# Fitting a nanobody to a Lactobacillaceae protein

The target is a Lactobacillaceae protein annotated as a vesicular acetylcholine transporter, and this sequence may be just one domain of it.

Target sequence: MSESYNKKDILDILSKLYNNLPPQNYANLRDNVLQSADKITKGSNPLPIVNLLINELTDIIIDNVGHDIPSVIETTNISLKRWIKKHNKGLWISDYGSLYGGNIF

The site spans helices and a connecting loop, mixing hydrophobic and charged side chains. The binder is a nanobody, numbered sequentially along its chain rather than by an antibody scheme.

Starting nanobody: QVQLQESGGGLVQPGGSLRLSCIASGRTSSLFLVGWFRQVPGKERTFVSGINWEDDSTYYVNSVKGRFTISRDRAKNTVYLQMNSLKPEDTAVYYCAAKRLGRSFDYWGQGTQVTVSS

Co-folded model of the target and the binder:
Amino acid sequence: MSESYNKKDILDILSKLYNNLPPQNYANLRDNVLQSADKITKGSNPLPIVNLLINELTDIIIDNVGHDIPSVIETTNISLKRWIKKHNKGLWISDYGSLYGGNIF
Amino acid sequence: QVQLQESGGGLVQPGGSLRLSCIASGRTSSLFLVGWFRQVPGKERTFVSGINWEDDSTYYVNSVKGRFTISRDRAKNTVYLQMNSLKPEDTAVYYCAAKRLGRSFDYWGQGTQVTVSS
């Protein structure tokens, strides 16, 4: 239970996205999600990684106006934006006995 | 069914501002994203900005970030696009459009002309 609350939340979001993407049509996104999860697991700062993923998901939503897309792309975009908003101050600390976001020091 | 009605277009000088409105009526509770597209003659409609119907999170194309602001008034069922620092390249017909989760944009207004000209 000593792991950061922020780390578990973001990895859960990424796992849901990966597991619900069609394997054929979203290979690049699926690869980016796995790479992102690996970096976060190994201790990389998630904020820049999450921002890049938000941008990629946003581009898919905007560029695919003329046909349906997997709803998990849209719901994950929202979940990542909420996560960024909660942690916008850029600090990443352990979850037990600590605060998240810009109030932390 | 959802009906969308735009207003607020017009002629403005470069650097000027306009505010577009889109009134949504009908079964609006089913909507996921409501937003704005624009179309220049001879080209396809392109996305400009959108707002999520559940949590008000916003979407912008890069070319309008910092100049355009999307918002909504829940009581009036209206979406606004505040357009500041307008440039001649913003000249287009602006369409309000709406979509449900996982679906394409199925609902469209009739459009309002925005012209930025000296």
């Amino acid at each position: 239970m000593s792991e950061s609350y922020n780390k578990k939340d973001i990895l859960d979001i990424l796992s849901k996205l990966y597991n619900n993407l069609p394997p054929q049509n979203y290979a690049n996104l699926r690869d980016n999600v796995l790479q992102s999860a690996d970096k976060i697991t190994k201790g990389s700062n998630p904020l820049p990684i999450v921002n890049l993923l938000i941008n990629e998901l946003t581009d898919i939503i905007i560029d695919n106006v003329g046909h349906d897309i997997p709803s998990v792309i849209e719901t994950t975009n929202i979940s990542l934006k909420r996560w960024i908003k909660k942690h916008n101050k850029g600090l990443w600390i352990s979850d037990y006995g600590s605060l998240y976001g810009g109030n932390i020091f | 069914q959802v009906q969308l009605q735009e207003s607020g277009g017009g002629l403005v000088q470069p650097g000027g501002s306009l505010r577009l409105s889109c009134i949504a009526s009908g079964r609006t509770s089913s909507l996921f994203l409501v937003g704005w597209f624009r179309q220049v003659p001879g080209k396809e409609r392109t996305f400009v900005s959108g707002i999520n119907w559940e949590d008000d999170s916003t979407y912008y194309v890069n070319s309008v970030k910092g100049r355009f602001t999307i918002s909504r008034d829940r009581a009036k069922n209206t979406v606004y696009l505040q357009m500041n620092s307008l440039k001649p390249e913003d000249t287009a017909v602006y369409y309000c459009a709406a979509k449900r989760l996982g679906r394409s944009f199925d609902y469209w207004g009739q459009g309002t002309q925005v012209t930025v000209s000296s």

All structures and effects described here are model predictions, untested by experiment. Each mutant is built from the best design so far and compared with it. Substitutions are always in the binder, and the residues they contact are the target's.

## G102Y

Can a tyrosine replace the glycine in CDR3?

The backbone of G102 hydrogen-bonds to target E74. G102Y is expected to reduce affinity sharply. No reliable binding pose emerges, perhaps because the loop needs glycine's small size or flexibility to approach E74.

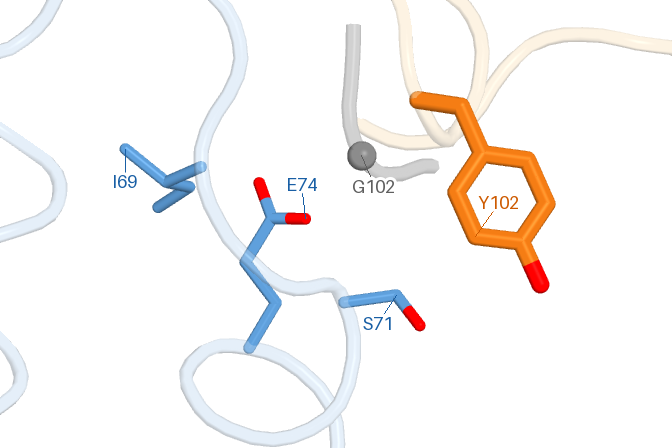
G102Y overlaid on the earlier pose near target I69, S71 and E74, with the old residue gray, the new one orange and the target blue. Here and below, any dashes link polar atoms that lie close in one sampled model; some don't hold up in repeat predictions, and the text doesn't count them.

## L101I and S104L

What do two aliphatic substitutions in CDR3 do?

L101 lies against S71, E74 and T75, while S104 touches G66 and H67 and makes a backbone hydrogen bond to D68. Affinity is expected to stay about the same, so the starting design remains. The binder shifts: I101 trades S71 for I78, L104 meets H67 and D68 without the hydrogen bond, and binder D55 gains a salt bridge to K81. Gains and losses may cancel.

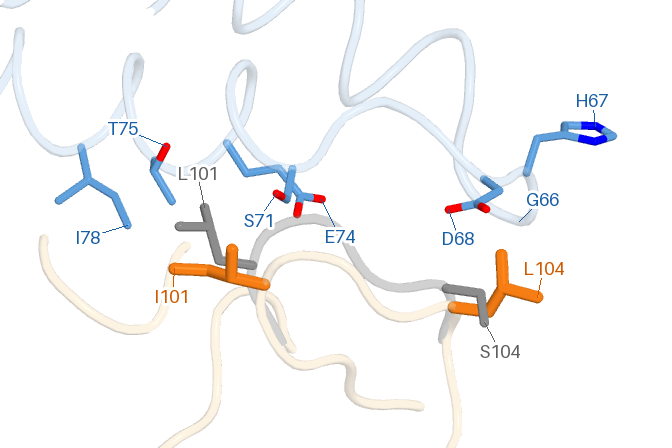
L101I and S104L beside target G66, H67, D68, S71, E74, T75 and I78, with the old binder overlaid on the new pose.

## S104L

How does the leucine fare alone?

S104L again replaces the serine that holds the target's G66–D68 loop. A large reduction in affinity is expected, and the model finds no dependable pose. Leucine here seems to need support from other changes.

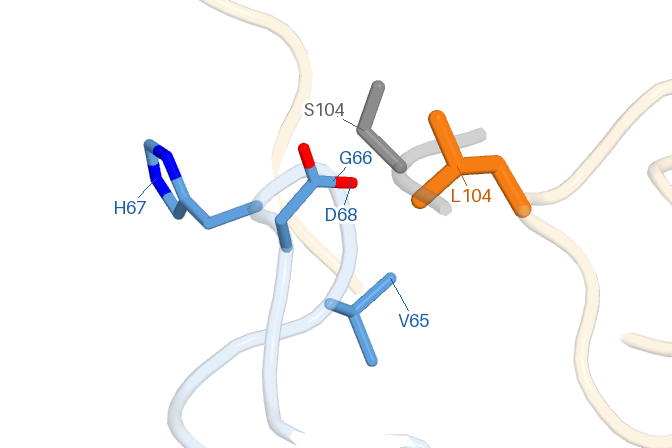
S104L near target V65, G66, H67 and D68.

## Y59H and R103E

What follows from a smaller ring and a reversed charge?

Y59 in CDR2 rests on T58 and hydrogen-bonds to N77, and R103 in CDR3 forms a salt bridge with D68. This mutant is expected to reduce affinity. Its pose is uncertain. Glutamate could repel D68, but neither substitution is tried alone.

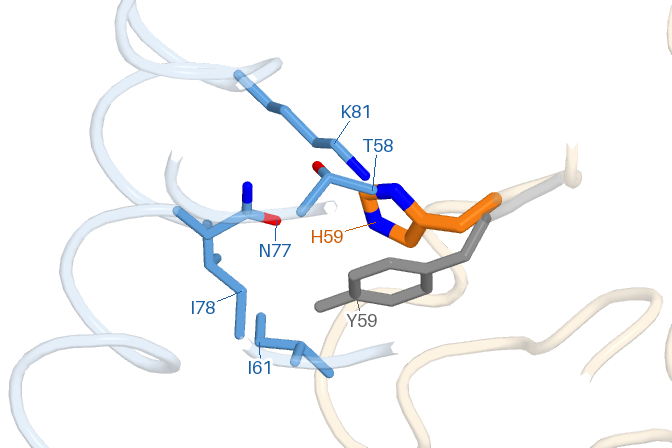
Y59H overlaid on the earlier pose near target T58, I61, N77, I78 and K81.

## N52F

What if a polar CDR2 residue becomes aromatic?

N52 only grazes I78. N52F is expected to enhance affinity greatly, and it becomes the best design so far. The ring settles on T58, I61 and I62, probably burying hydrophobic surface that asparagine leaves unused. The pose shifts, bringing binder F32 to I61, F47 to V65 and E54 to R82, while S104 loses its hold on the loop.

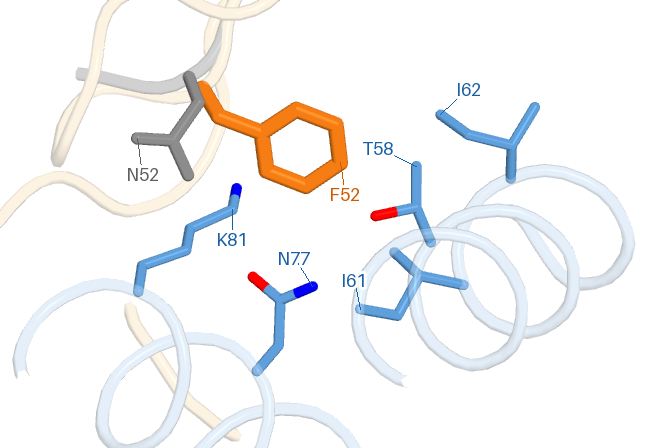
N52F beside target T58, I61, I62, N77 and K81, with the old binder overlaid on the new pose.

## F32L and L101R

How do a leucine in CDR1 and an arginine in CDR3 fare together?

F32 covers I61, E74 and I78, and L101 now touches E74, T75 and I78. The pair is expected to reduce affinity substantially. L32 no longer reaches I61, and R101 keeps only I78 while approaching the positive R82. Lost packing and repulsion may both contribute.

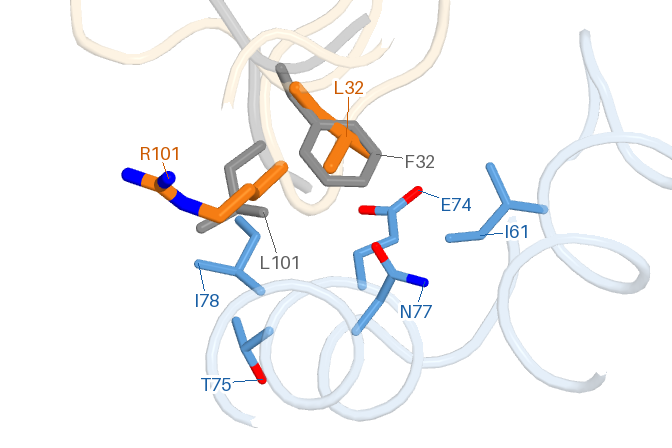
F32L and L101R near target I61, E74, T75, N77 and I78.

## L33M

What does a longer, flexible side chain do in CDR1?

L33 makes only glancing contact with I61 and I62. L33M is expected to reduce affinity. Methionine reaches I62, but binder F52 loses that contact, and E54 and D55 lose packing against R82 and K81. It may displace better interactions than it adds.

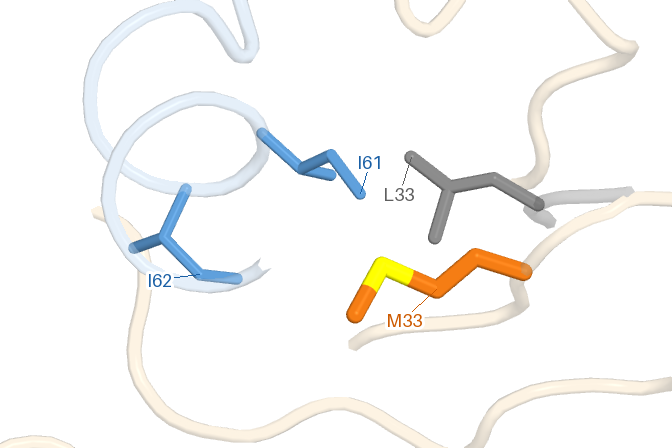
L33M near target I61 and I62.

## E54D

Does the length of an acidic side chain matter?

E54 in CDR2 lies along I78 and R82, forming a salt bridge with the arginine. Shortening it is expected to reduce affinity. D54 pairs with K81 instead, and binder L101 loses I78. Glutamate's extra reach likely lets it combine packing with charge pairing.

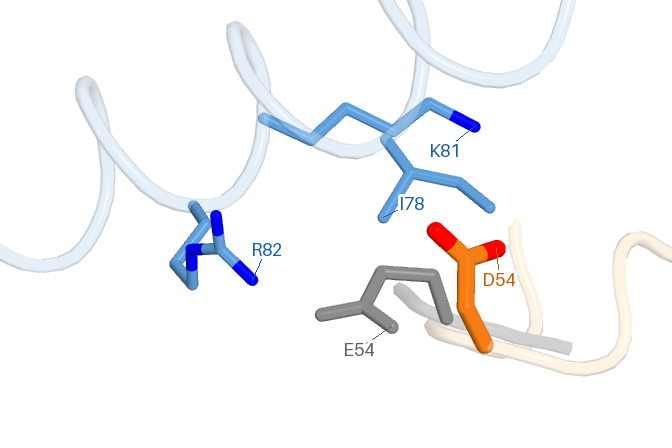
E54D near target I78, K81 and R82.

## L101I and S104L with F52

How does this pair behave once F52 is present?

L101 touches E74, T75 and I78, while S104 now has no stable partner. Here the pair is expected to enhance affinity, and both substitutions are carried forward. I101 keeps the same neighbors, and L104 lies across G66, H67 and D68. With no serine hydrogen bond left to lose, the exchange may cost less, though neither substitution is isolated here.

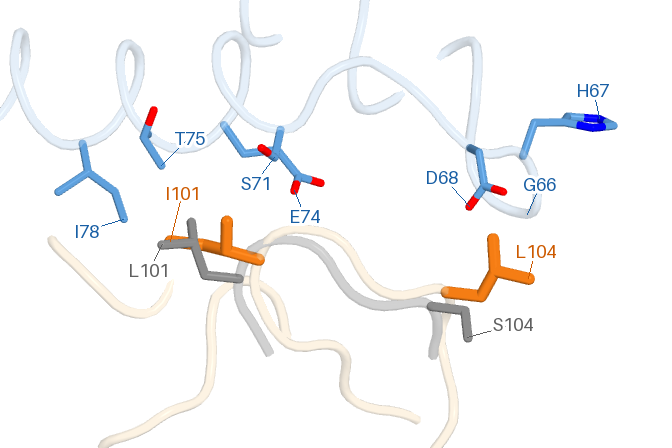
L101I and S104L near target G66, H67, D68, S71, E74, T75 and I78.

## F52S

What happens with a small polar residue at position 52?

F52 sits on T58, I61 and I62. Serine is expected to reduce affinity. The binder shifts and S52 merely brushes K81. Binder Y59 picks up T58, apparently too little to replace the ring.

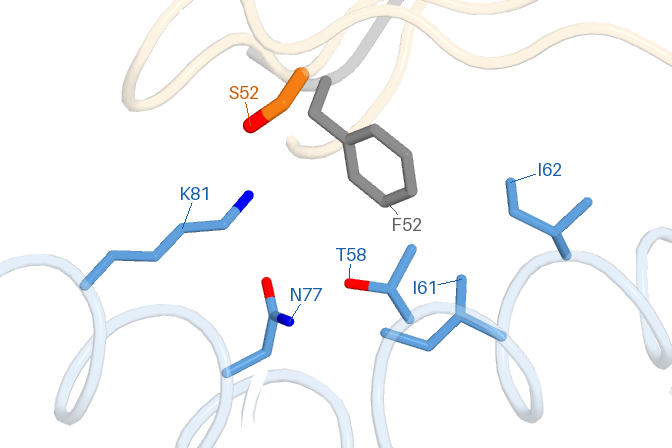
F52S near target T58, I61, I62, N77 and K81.

## I101H

Does histidine suit position 101?

I101 contacts E74, T75 and I78. With I101H, a reduction in affinity is expected. Histidine keeps T75 and I78 but loses E74, suggesting that a polar ring fits less well than an aliphatic side chain.

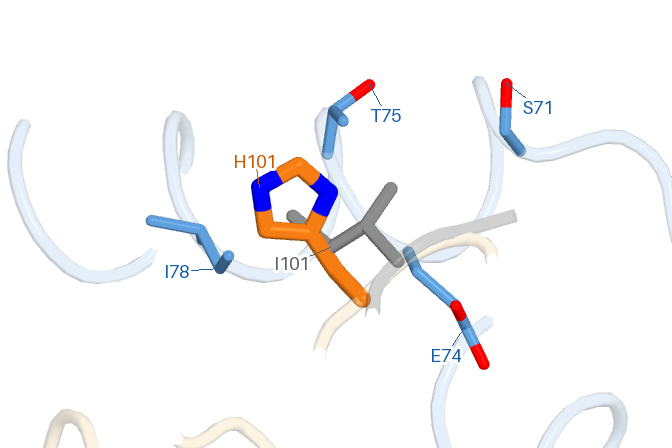
I101H near target S71, E74, T75 and I78.

## F32Y and Y59F

What if one ring gains a hydroxyl and another loses one?

F32 touches I61, E74 and I78, and Y59 now rests on I62. Together the substitutions are expected to reduce affinity. Both rings keep their partners and Y32 adds a hydrogen bond to N77, so the contacts do not explain the result.

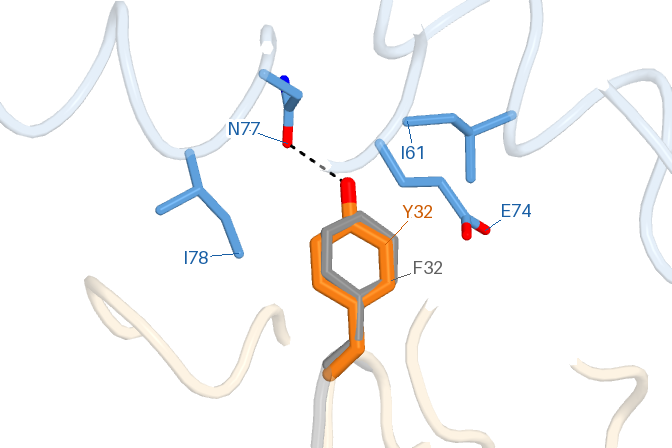
F32Y near target I61, E74, N77 and I78.

## F52A

What about a small nonpolar residue at position 52?

F52A removes the ring from T58, I61 and I62. It is expected to reduce affinity. Like serine, alanine only skims K81, which suggests that this position needs bulk as well as hydrophobicity.

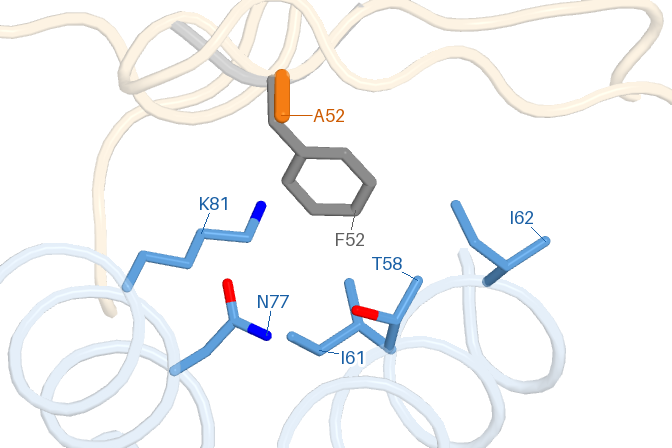
F52A near target T58, I61, I62, N77 and K81.

## F52W and Y59E

What comes of a larger ring with an acid nearby?

F52 covers T58, I61 and I62, and Y59 shares I62. This mutant is expected to reduce affinity markedly. The new residues keep those partners, though binder E54 loses I78. Crowding by tryptophan or a charge against hydrophobic I62 could be responsible.

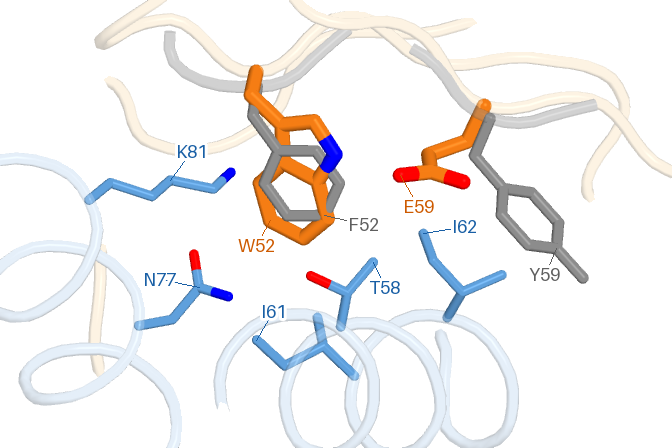
F52W and Y59E near target T58, I61, I62, N77 and K81.

## Y59S and I101V

What happens when two side chains shrink?

Y59 touches I62, and I101 touches E74, T75 and I78. The pair is expected to enhance affinity and becomes the best design so far. S59 still meets I62, while V101 keeps only E74. These contacts offer no clear explanation, and the credit cannot be divided between the substitutions.

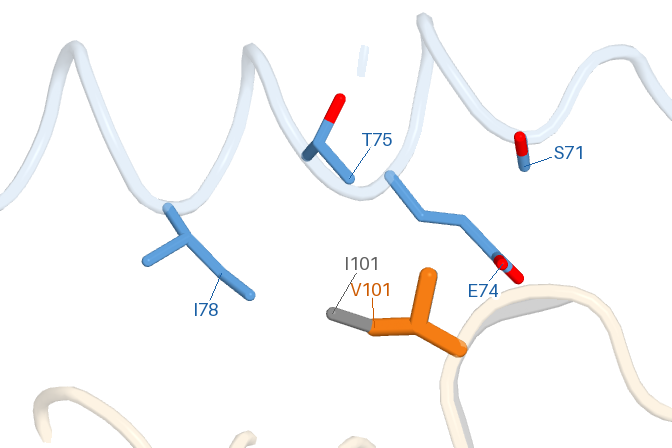
I101V near target S71, E74, T75 and I78.

## L104A

How much does the side chain at position 104 matter?

L104 lies across G66, H67 and D68. L104A is expected to leave affinity essentially unchanged, and leucine stays. Alanine makes no lasting contact, so this packing probably contributes little in this design.

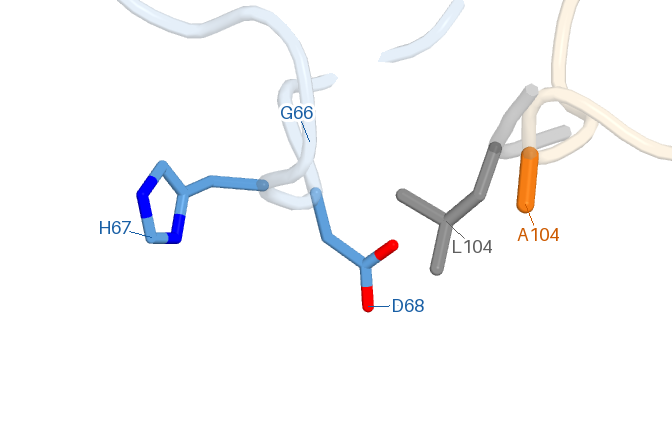
L104A near target G66, H67 and D68.

## What the target wants from a binder

The best design overall carries N52F, Y59S, L101V and S104L. It has a confidently modelled interface and is expected to enhance affinity greatly over the start.

Final nanobody: QVQLQESGGGLVQPGGSLRLSCIASGRTSSLFLVGWFRQVPGKERTFVSGIFWEDDSTSYVNSVKGRFTISRDRAKNTVYLQMNSLKPEDTAVYYCAAKRVGRLFDYWGQGTQVTVSS

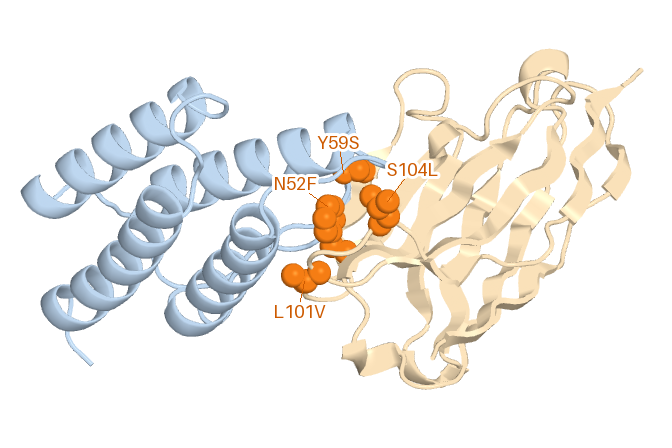
The final complex, with the target pale blue, the binder pale orange and side chains that differ from the start as orange spheres.

The predictions favor an aromatic core. Binder F52, the clearest single gain, covers target T58, I61 and I62. F32 spans I61, E74 and I78, while F37, F47 and F105 gather around V65.

Complementary polar groups surround this core. Binder E54 pairs with target R82, D55 with K81 and K99 with E74. S57 hydrogen-bonds to K81, and the G102 backbone to E74. Serine at 59 and valine at 101 are favored as a pair, and position 104 accepts leucine or alanine in the final design.

The predictions argue against small residues at 52, tyrosine at 102, aspartate at 54, methionine at 33 and histidine at 101. Arginine at 101, glutamate at 59 or 103, tryptophan at 52 and replacements for F32 are suspect, though each appears only alongside another substitution. Added contacts alone do not ensure better predicted affinity, and a substitution's effect can change with the surrounding design.